# Editing a nanobody against a bacterial cupin

Target, a bacterial cupin: MAKKIDSPSKVECVGNKPKIIQEYIGLVNSQTTDLSIAQMDSPGGWSEPGQRPEFDEYTLVLNGRLKVETEDEIIYVNKGEAIITYSGEWVRYSTPEKDGAQYVAVCMPAFRPETAHRDDPAVL

Starting nanobody, numbered sequentially along the chain: EVKLVESGGGLVQPGGSLRLSCAASGSISSLLLIGWYRQTPGKQRDLVADITSSGYTAYGDSVKGRFTISRDNTKNTVYLQMNSLKPEDTAVYYCYGRGRGLKEYWGQGTQVTVSS

Predicted structure:
């Protein structure tokens, strides 16, 4: 039987500036464990600590562009582009440019704060 | 191991221009990203501009449209062209490089002073 999600839940964000995170599907909004789907609205100059998540993350950029750092790569993901980041690998996201970015992230399994394994916030 | 050495800082009048250079030991193309941060006393370093090995650039909000970052792989050098300088651009400018394996490299810094 289909389950309609009428509205998202706001999820607390980390980072140097306020960021809007709207979880449509996941542990908080729908009690879904297999995956989560959230829409992010990050302002210009936003960054967050690096992380070594216990989930794969699939990100589609809808507006602006997202900077994605790994241990061995730095990649800009533009509007209409996507990126896959893998469980166990270090990654740090930021939106350094004026217009920030709007993007959708899917995590498998569903995002949990304790599975993100973020670095100390002082390492922004 | 990479060493970064800045040059080109100095005193300039408001509205003037200045060009900073950052010379790298070894191949600059081995860095994932190289760029510039600046710091005023008592404050954290702020991004000014950076450029990736693939050529993507990013600029801090306060300098976009006035500053231009570029790189010359044959000279192992990155440049920051600073136009329409303002007193609030006064800071120590540091060259920054990010290598593989989360390695970070900082230059010693060069002072830029914008004053009449």
């Amino acid at each position: 039987m289909a389950k309609k999600i009428d509205s998202p839940s706001k999820v607390e964000c980390v980072g140097n500036k306020p960021k809007i995170i709207q979880e449509y599907i996941g542990l908080v909004n729908s009690q879904t464990t297999d995956l989560s789907i959230a829409q992010m609205d990050s302002p210009g100059g936003w960054s967050e600590p690096g992380q070594r998540p216990e989930f794969d993350e699939y990100t589609l950029v809808l507006n602006g562009r997202l900077k994605v750092e790994t241990e061995d790569e730095i990649i800009y993901v533009n509007k209409g582009e996507a990126i896959i980041t893998y469980s166990g690998e270090w990654v740090r996201y930021s939106t350094p440019e004026k217009d920030g970015a709007q993007y959708v992230a899917v995590c498998m399994p569903a995002f949990r704060p304790e599975t993100a394994h973020r670095d100390d916030p002082a390492v922004l | 191991e990479v060493k970064l050495v800045e040059s080109g800082g100095g005193l300039v009048q408001p509205g003037g221009s200045l060009r900073l250079s950052c010379a790298a030991s070894g191949s600059i193309s081995s860095l994932l990203l190289i760029g510039w941060y600046r710091q005023t006393p008592g404050k954290q370093r702020d991004l000014v501009a950076d450029i990736t090995s693939s050529g993507y650039t990013a600029y801090g909000d306060s300098v976009k449209g006035r500053f231009t970052i570029s790189r010359d792989n044959t000279k192992n050098t990155v440049y920051l062209q600073m136009n329409s300088l303002k007193p609030e651009d006064t800071a120590v400018y540091y060259c920054y490089g990010r290598g593989r394996g989360l390695k970070e490299y900082w230059g010693q810094g060069t002072q830029v002073t914008v004053s009449s």

All structures and changes in binding described here were predicted by computer, not measured in the laboratory.

## Threonine 52 to isoleucine and tyrosine 59 to asparagine

The first variant changed two residues in the nanobody's CDR2 loop, threonine 52 to isoleucine and tyrosine 59 to asparagine. It ranked better and became the incumbent, the design to beat. Thr52 had rested against target Tyr76, whereas the more hydrophobic Ile52 also reached Ile74 on the same strand. Asn59, like the tyrosine, only grazed the target around Pro96. Elsewhere, nanobody Asp61 gained a salt bridge to target Lys17. This variant alone could not apportion credit between the edits.

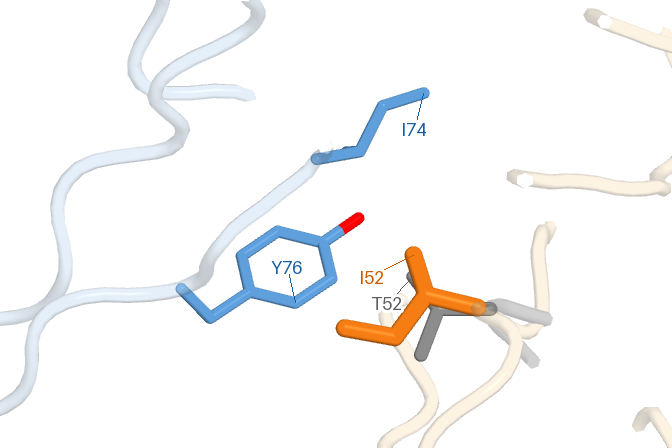
Threonine 52 to isoleucine beside target Ile74 and Tyr76, with the old side chain gray, the new one orange and target residues blue. Only one of the repeated predictions is pictured each time, with dashes for its possible hydrogen bonds; a bond that most other predictions lack is treated as absent in the text.

## Isoleucine 52 to phenylalanine and tyrosine 56 to histidine

Changing isoleucine 52 to phenylalanine and tyrosine 56 to histidine in CDR2 gave a variant that ranked far worse. Both original residues had leaned on target Tyr76, and now the nanobody could not be placed reliably. Phenylalanine may have been too bulky, but either edit could have been responsible.

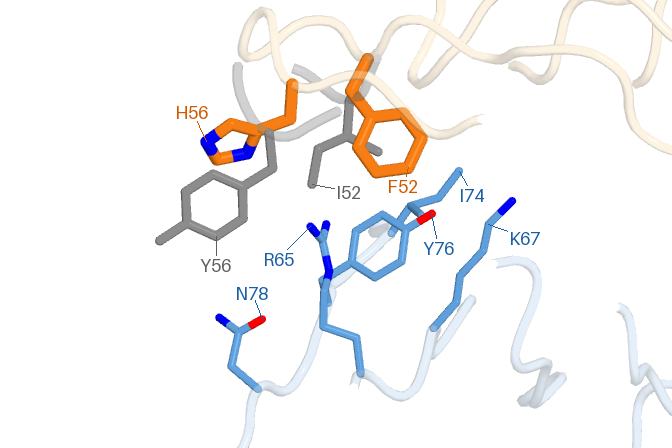
Isoleucine 52 to phenylalanine and tyrosine 56 to histidine, near target Arg65, Lys67, Ile74 and Tyr76.

## Tyrosine 56 to serine

With tyrosine 56 changed to serine, the modelled interface improved greatly, and this variant became the incumbent. The ring had lain against target Tyr76, while serine only brushed Tyr76 and Arg65. Reduced contact does not itself explain the gain, though a smaller side chain may have let CDR2 settle more comfortably.

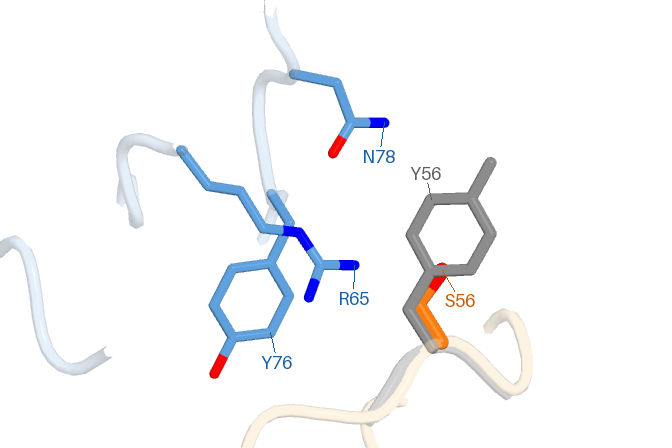
Tyrosine 56 to serine, with target Arg65, Tyr76 and Asn78.

## Asparagine 59 to tyrosine

Reverting asparagine 59 to tyrosine made the design rank worse. Asparagine had made only glancing contact with target Pro96 and Glu97, whereas Tyr59 formed a hydrogen bond from its backbone to Glu97. The contacts therefore did not account for the preference, but Asn59 stayed.

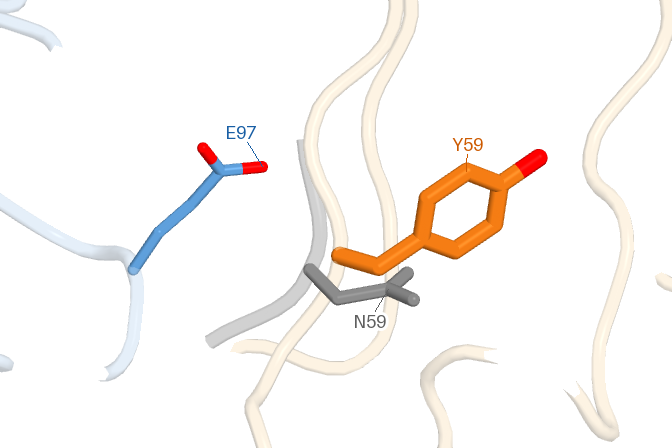
Asparagine 59 to tyrosine beside target Glu97.

## Aspartate 50 to isoleucine

The modelled interface deteriorated sharply when aspartate 50 in CDR2 was changed to isoleucine. Asp50 had formed a salt bridge with target Lys67 and a hydrogen bond with Tyr76. A hydrocarbon side chain can supply neither, which probably explains why no dependable binding arrangement emerged.

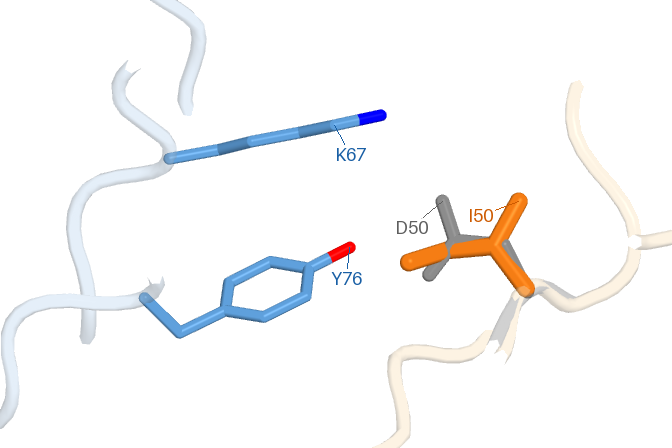
Aspartate 50 to isoleucine, overlaid on the earlier pose with target Lys67 and Tyr76.

## Leucine 32 to tyrosine

An edit in CDR1, leucine 32 to tyrosine, ranked far worse. Leucine had nestled against target Asp72, Glu73 and Ile74, where a loop runs into a strand. With tyrosine the complex was uncertain, suggesting that a long, rigid ring did not fit there.

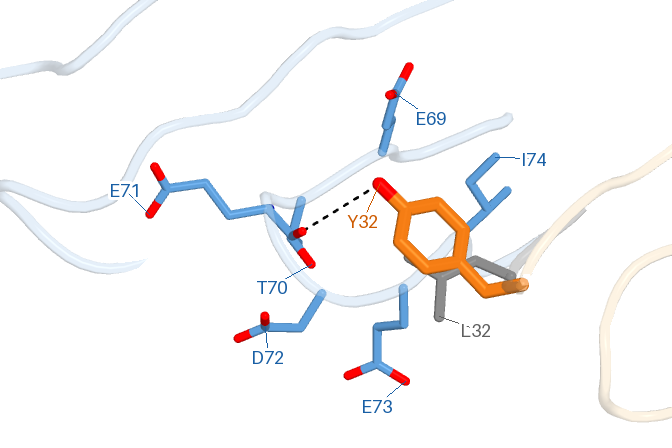
Leucine 32 to tyrosine beside target residues Glu69 through Ile74.

## Leucine 102 to proline

Changing leucine 102 to proline in CDR3 caused the modelled interface to deteriorate. Leucine had touched target Glu71 and Trp90, but proline kept only Trp90. Neighboring Gly101 also lost its hydrogen bond to target Asp72, perhaps because proline constrained the backbone. A new salt bridge from nanobody Glu104 to target Arg92 did not make up the difference.

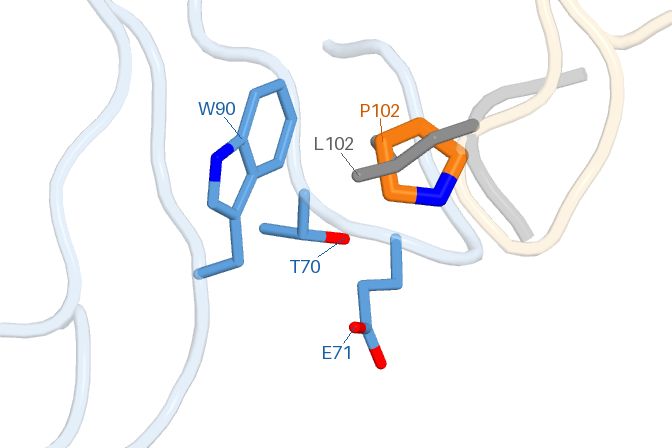
Leucine 102 to proline, with target Thr70, Glu71 and Trp90.

## Glycine 101 to aspartate

The variant changing glycine 101 to aspartate ranked far worse. This CDR3 glycine had used its backbone to hydrogen-bond with the backbone of target Glu71 and with Asp72. Aspartate added bulk and negative charge beside those acidic residues, a likely reason that the prediction found no convincing placement.

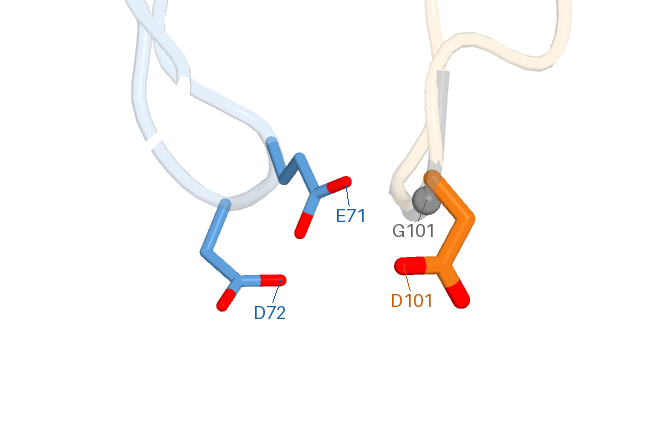
Glycine 101 to aspartate beside target Glu71 and Asp72.

## Aspartate 50 to serine and arginine 98 to phenylalanine

Together, aspartate 50 to serine and arginine 98 to phenylalanine ranked worse. Asp50 had paired with target Lys67. Arg98, in CDR3, had formed a salt bridge with target Glu69 and hydrogen bonds to the backbone of Thr70 and Glu71. The variant docked differently, with Ser50 bonding to target Gln31 and Phe98 lying against Leu27, Val28 and Pro113. Removing both charges apparently unmoored the original pose, although their separate effects were unresolved.

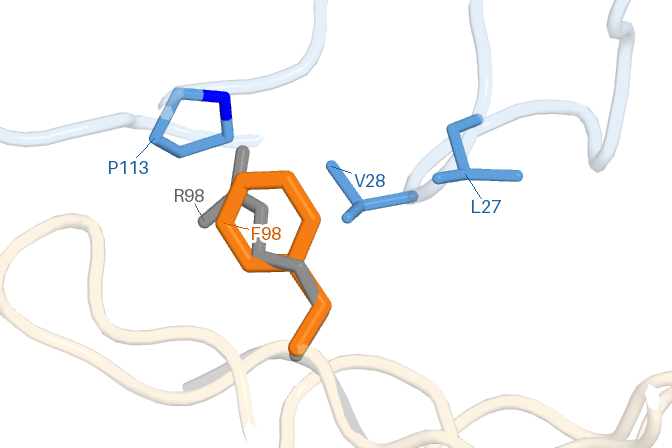
Arginine 98 to phenylalanine near target Leu27, Val28 and Pro113, with the earlier nanobody overlaid on the variant's pose.

## Aspartate 50 to glutamate

Lengthening aspartate 50 to glutamate improved the modelled interface, producing a new incumbent. Glutamate kept the salt bridge to target Lys67 and the hydrogen bond to Tyr76, and it also lay closely against the lysine. Nanobody Ser56 settled onto target Tyr76, while nanobody Leu47 lost contact with target Pro96. The extra methylene seemed to give a snugger fit without sacrificing the charge.

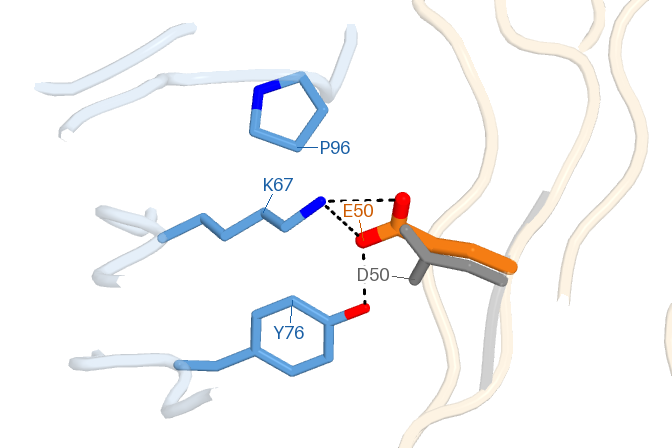
Aspartate 50 to glutamate, with target Lys67, Tyr76 and Pro96.

## Leucine 33 to lysine

Editing leucine 33 to lysine in CDR1 left the design ranked far worse, with no trustworthy model of the complex. Leucine had covered target Ile74. Lysine would put a positive charge against that hydrophobic side chain and near target Lys67, both plausibly unfavorable.

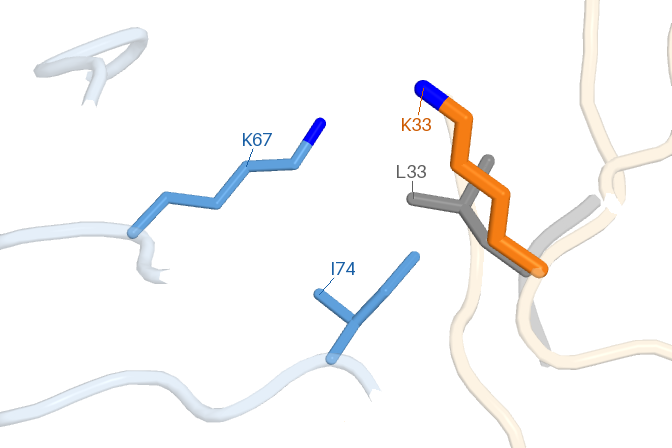
Leucine 33 to lysine near target Lys67 and Ile74.

## Leucine 32 to glycine

With leucine 32 changed to glycine, the modelled interface deteriorated. Leucine's contacts with target Asp72, Glu73 and Ile74 dwindled to a faint touch on Ile74. Taken with the tyrosine result, this suggested that the position needed enough side chain to fill the space without overfilling it.

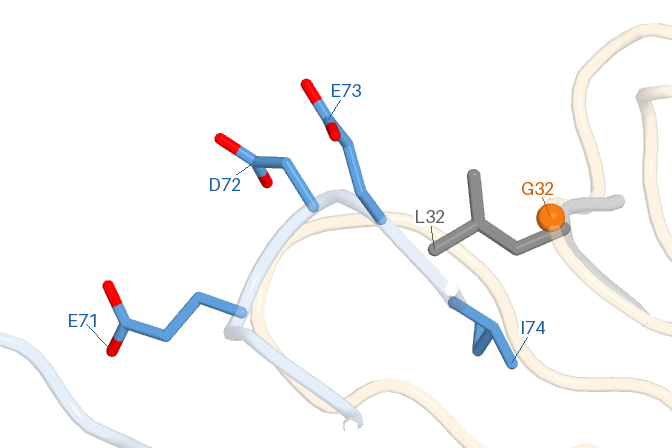
Leucine 32 to glycine beside target Glu71, Asp72, Glu73 and Ile74.

## Isoleucine 52 to threonine

Returning isoleucine 52 to threonine ranked worse. Threonine kept the contact with target Tyr76 but gave up Ile74, and the reappearance of the salt bridge from nanobody Glu104 to target Arg92 did not compensate. This single edit showed that Ile52 contributed in its own right, probably by spanning both target side chains.

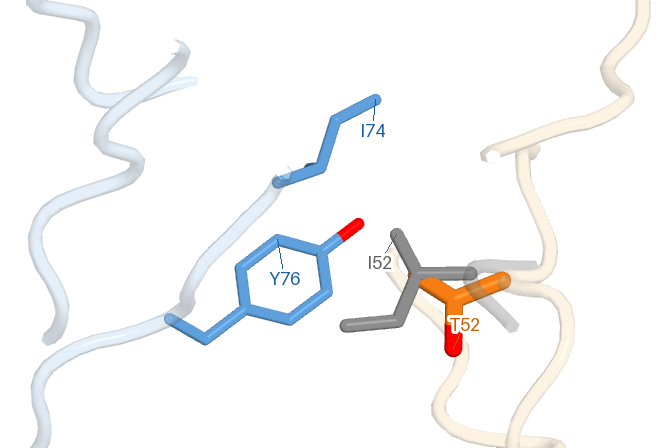
Isoleucine 52 to threonine, with target Ile74 and Tyr76.

## Glycine 99 to asparagine

When glycine 99 in CDR3 was changed to asparagine, the modelled interface deteriorated greatly. Glycine had scarcely contacted target Glu71. In a shifted pose, asparagine lay against the target's terminal Leu124 and hydrogen-bonded to its backbone. Meanwhile, nanobody Arg98 and Gly101 lost hydrogen bonds to target Glu71 and Asp72, respectively. Glycine's small size or flexibility had probably helped keep these neighbors in position.

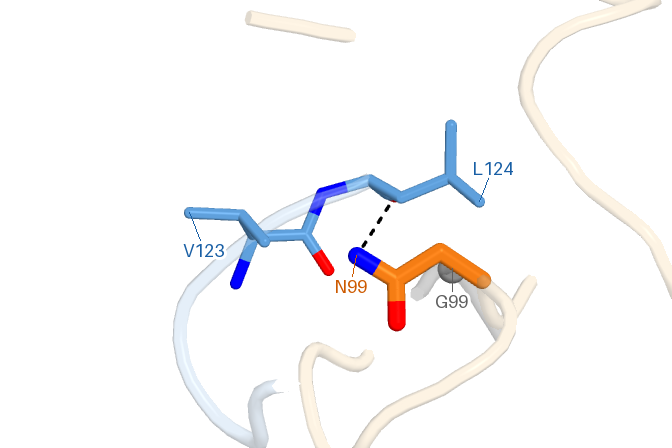
Glycine 99 to asparagine near target Val123 and Leu124, with the earlier nanobody overlaid on the variant's pose.

## Arginine 98 to histidine

The edit of arginine 98 to histidine ranked worse. Histidine still touched target Ile74 and hydrogen-bonded to Glu69, but the salt bridge and the bonds to the backbone of Thr70 and Glu71 disappeared. So did the bond from nanobody Gly101 to target Asp72. Arginine's reach and charge appeared to outweigh any repulsion from nearby target Arg92.

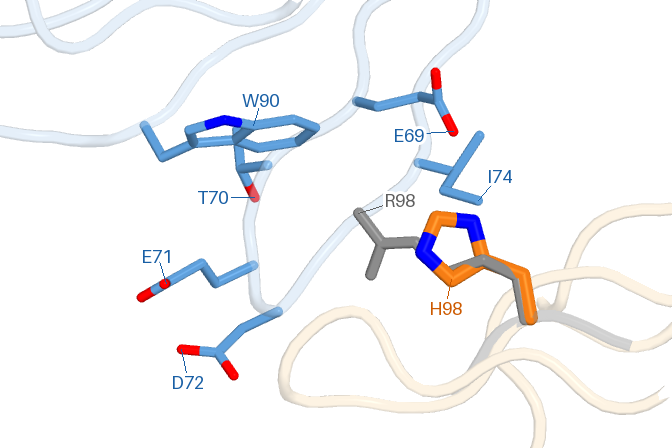
Arginine 98 to histidine among target Glu69, Thr70, Glu71, Asp72, Ile74 and Trp90.

## Isoleucine 52 to leucine and arginine 98 to tyrosine

Combining isoleucine 52 to leucine with arginine 98 to tyrosine ranked far worse, and the binding mode became uncertain. Leucine altered the shape presented to target Ile74 and Tyr76, while tyrosine could not replace arginine's salt bridge to Glu69. The histidine result made position 98 a suspect, but neither edit was tested alone.

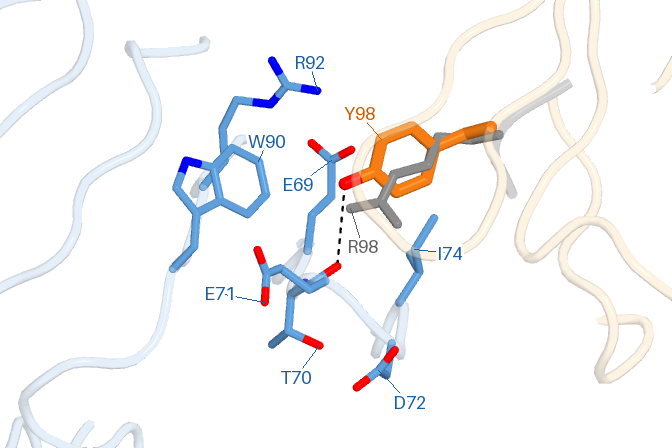
Arginine 98 to tyrosine near target Glu69, Thr70, Glu71, Ile74 and Arg92.

## The resulting design

The best design carried aspartate 50 to glutamate, threonine 52 to isoleucine, tyrosine 56 to serine and tyrosine 59 to asparagine, all in CDR2. It ranked far better than the starting nanobody, and its interface was predicted with confidence.

Final sequence: EVKLVESGGGLVQPGGSLRLSCAASGSISSLLLIGWYRQTPGKQRDLVAEIISSGSTANGDSVKGRFTISRDNTKNTVYLQMNSLKPEDTAVYYCYGRGRGLKEYWGQGTQVTVSS

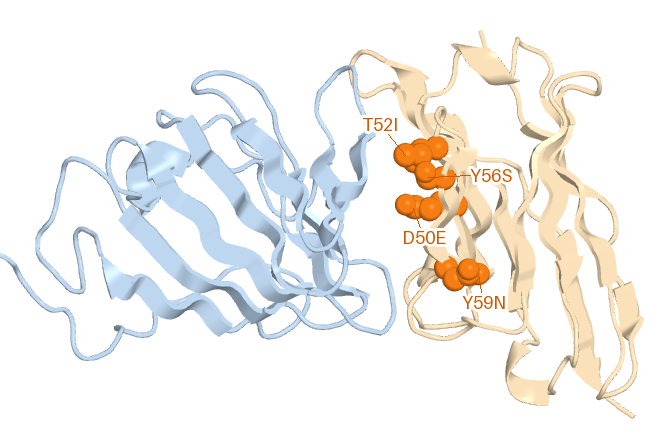
The final complex, with the target pale blue, the nanobody pale orange and side chains that differ from the start as orange spheres.

## What this target wants from a binder

The predictions favored medium-sized aliphatic side chains over the target strand bearing Ile74 and Tyr76, supplied by nanobody Leu32, Leu33 and Ile52. They also favored complementary charges beside that patch: an acid at nanobody position 50, preferably glutamate, for target Lys67, and arginine at 98 for target Glu69 and the adjoining backbone.

Against the target's acidic loop at Glu71 and Asp72, the models preferred glycines at nanobody positions 99 and 101, with Leu102 reaching target Trp90. Serine at 56 and asparagine at 59 were each preferred to tyrosine, for reasons the contacts left unclear. Nanobody Asp61 paired with target Lys17, though it was never edited.

The predictions argued against removing the charge at 50 or 98, placing a large ring or glycine at 32, putting lysine at 33, enlarging either CDR3 glycine at 99 or 101, and introducing proline at 102.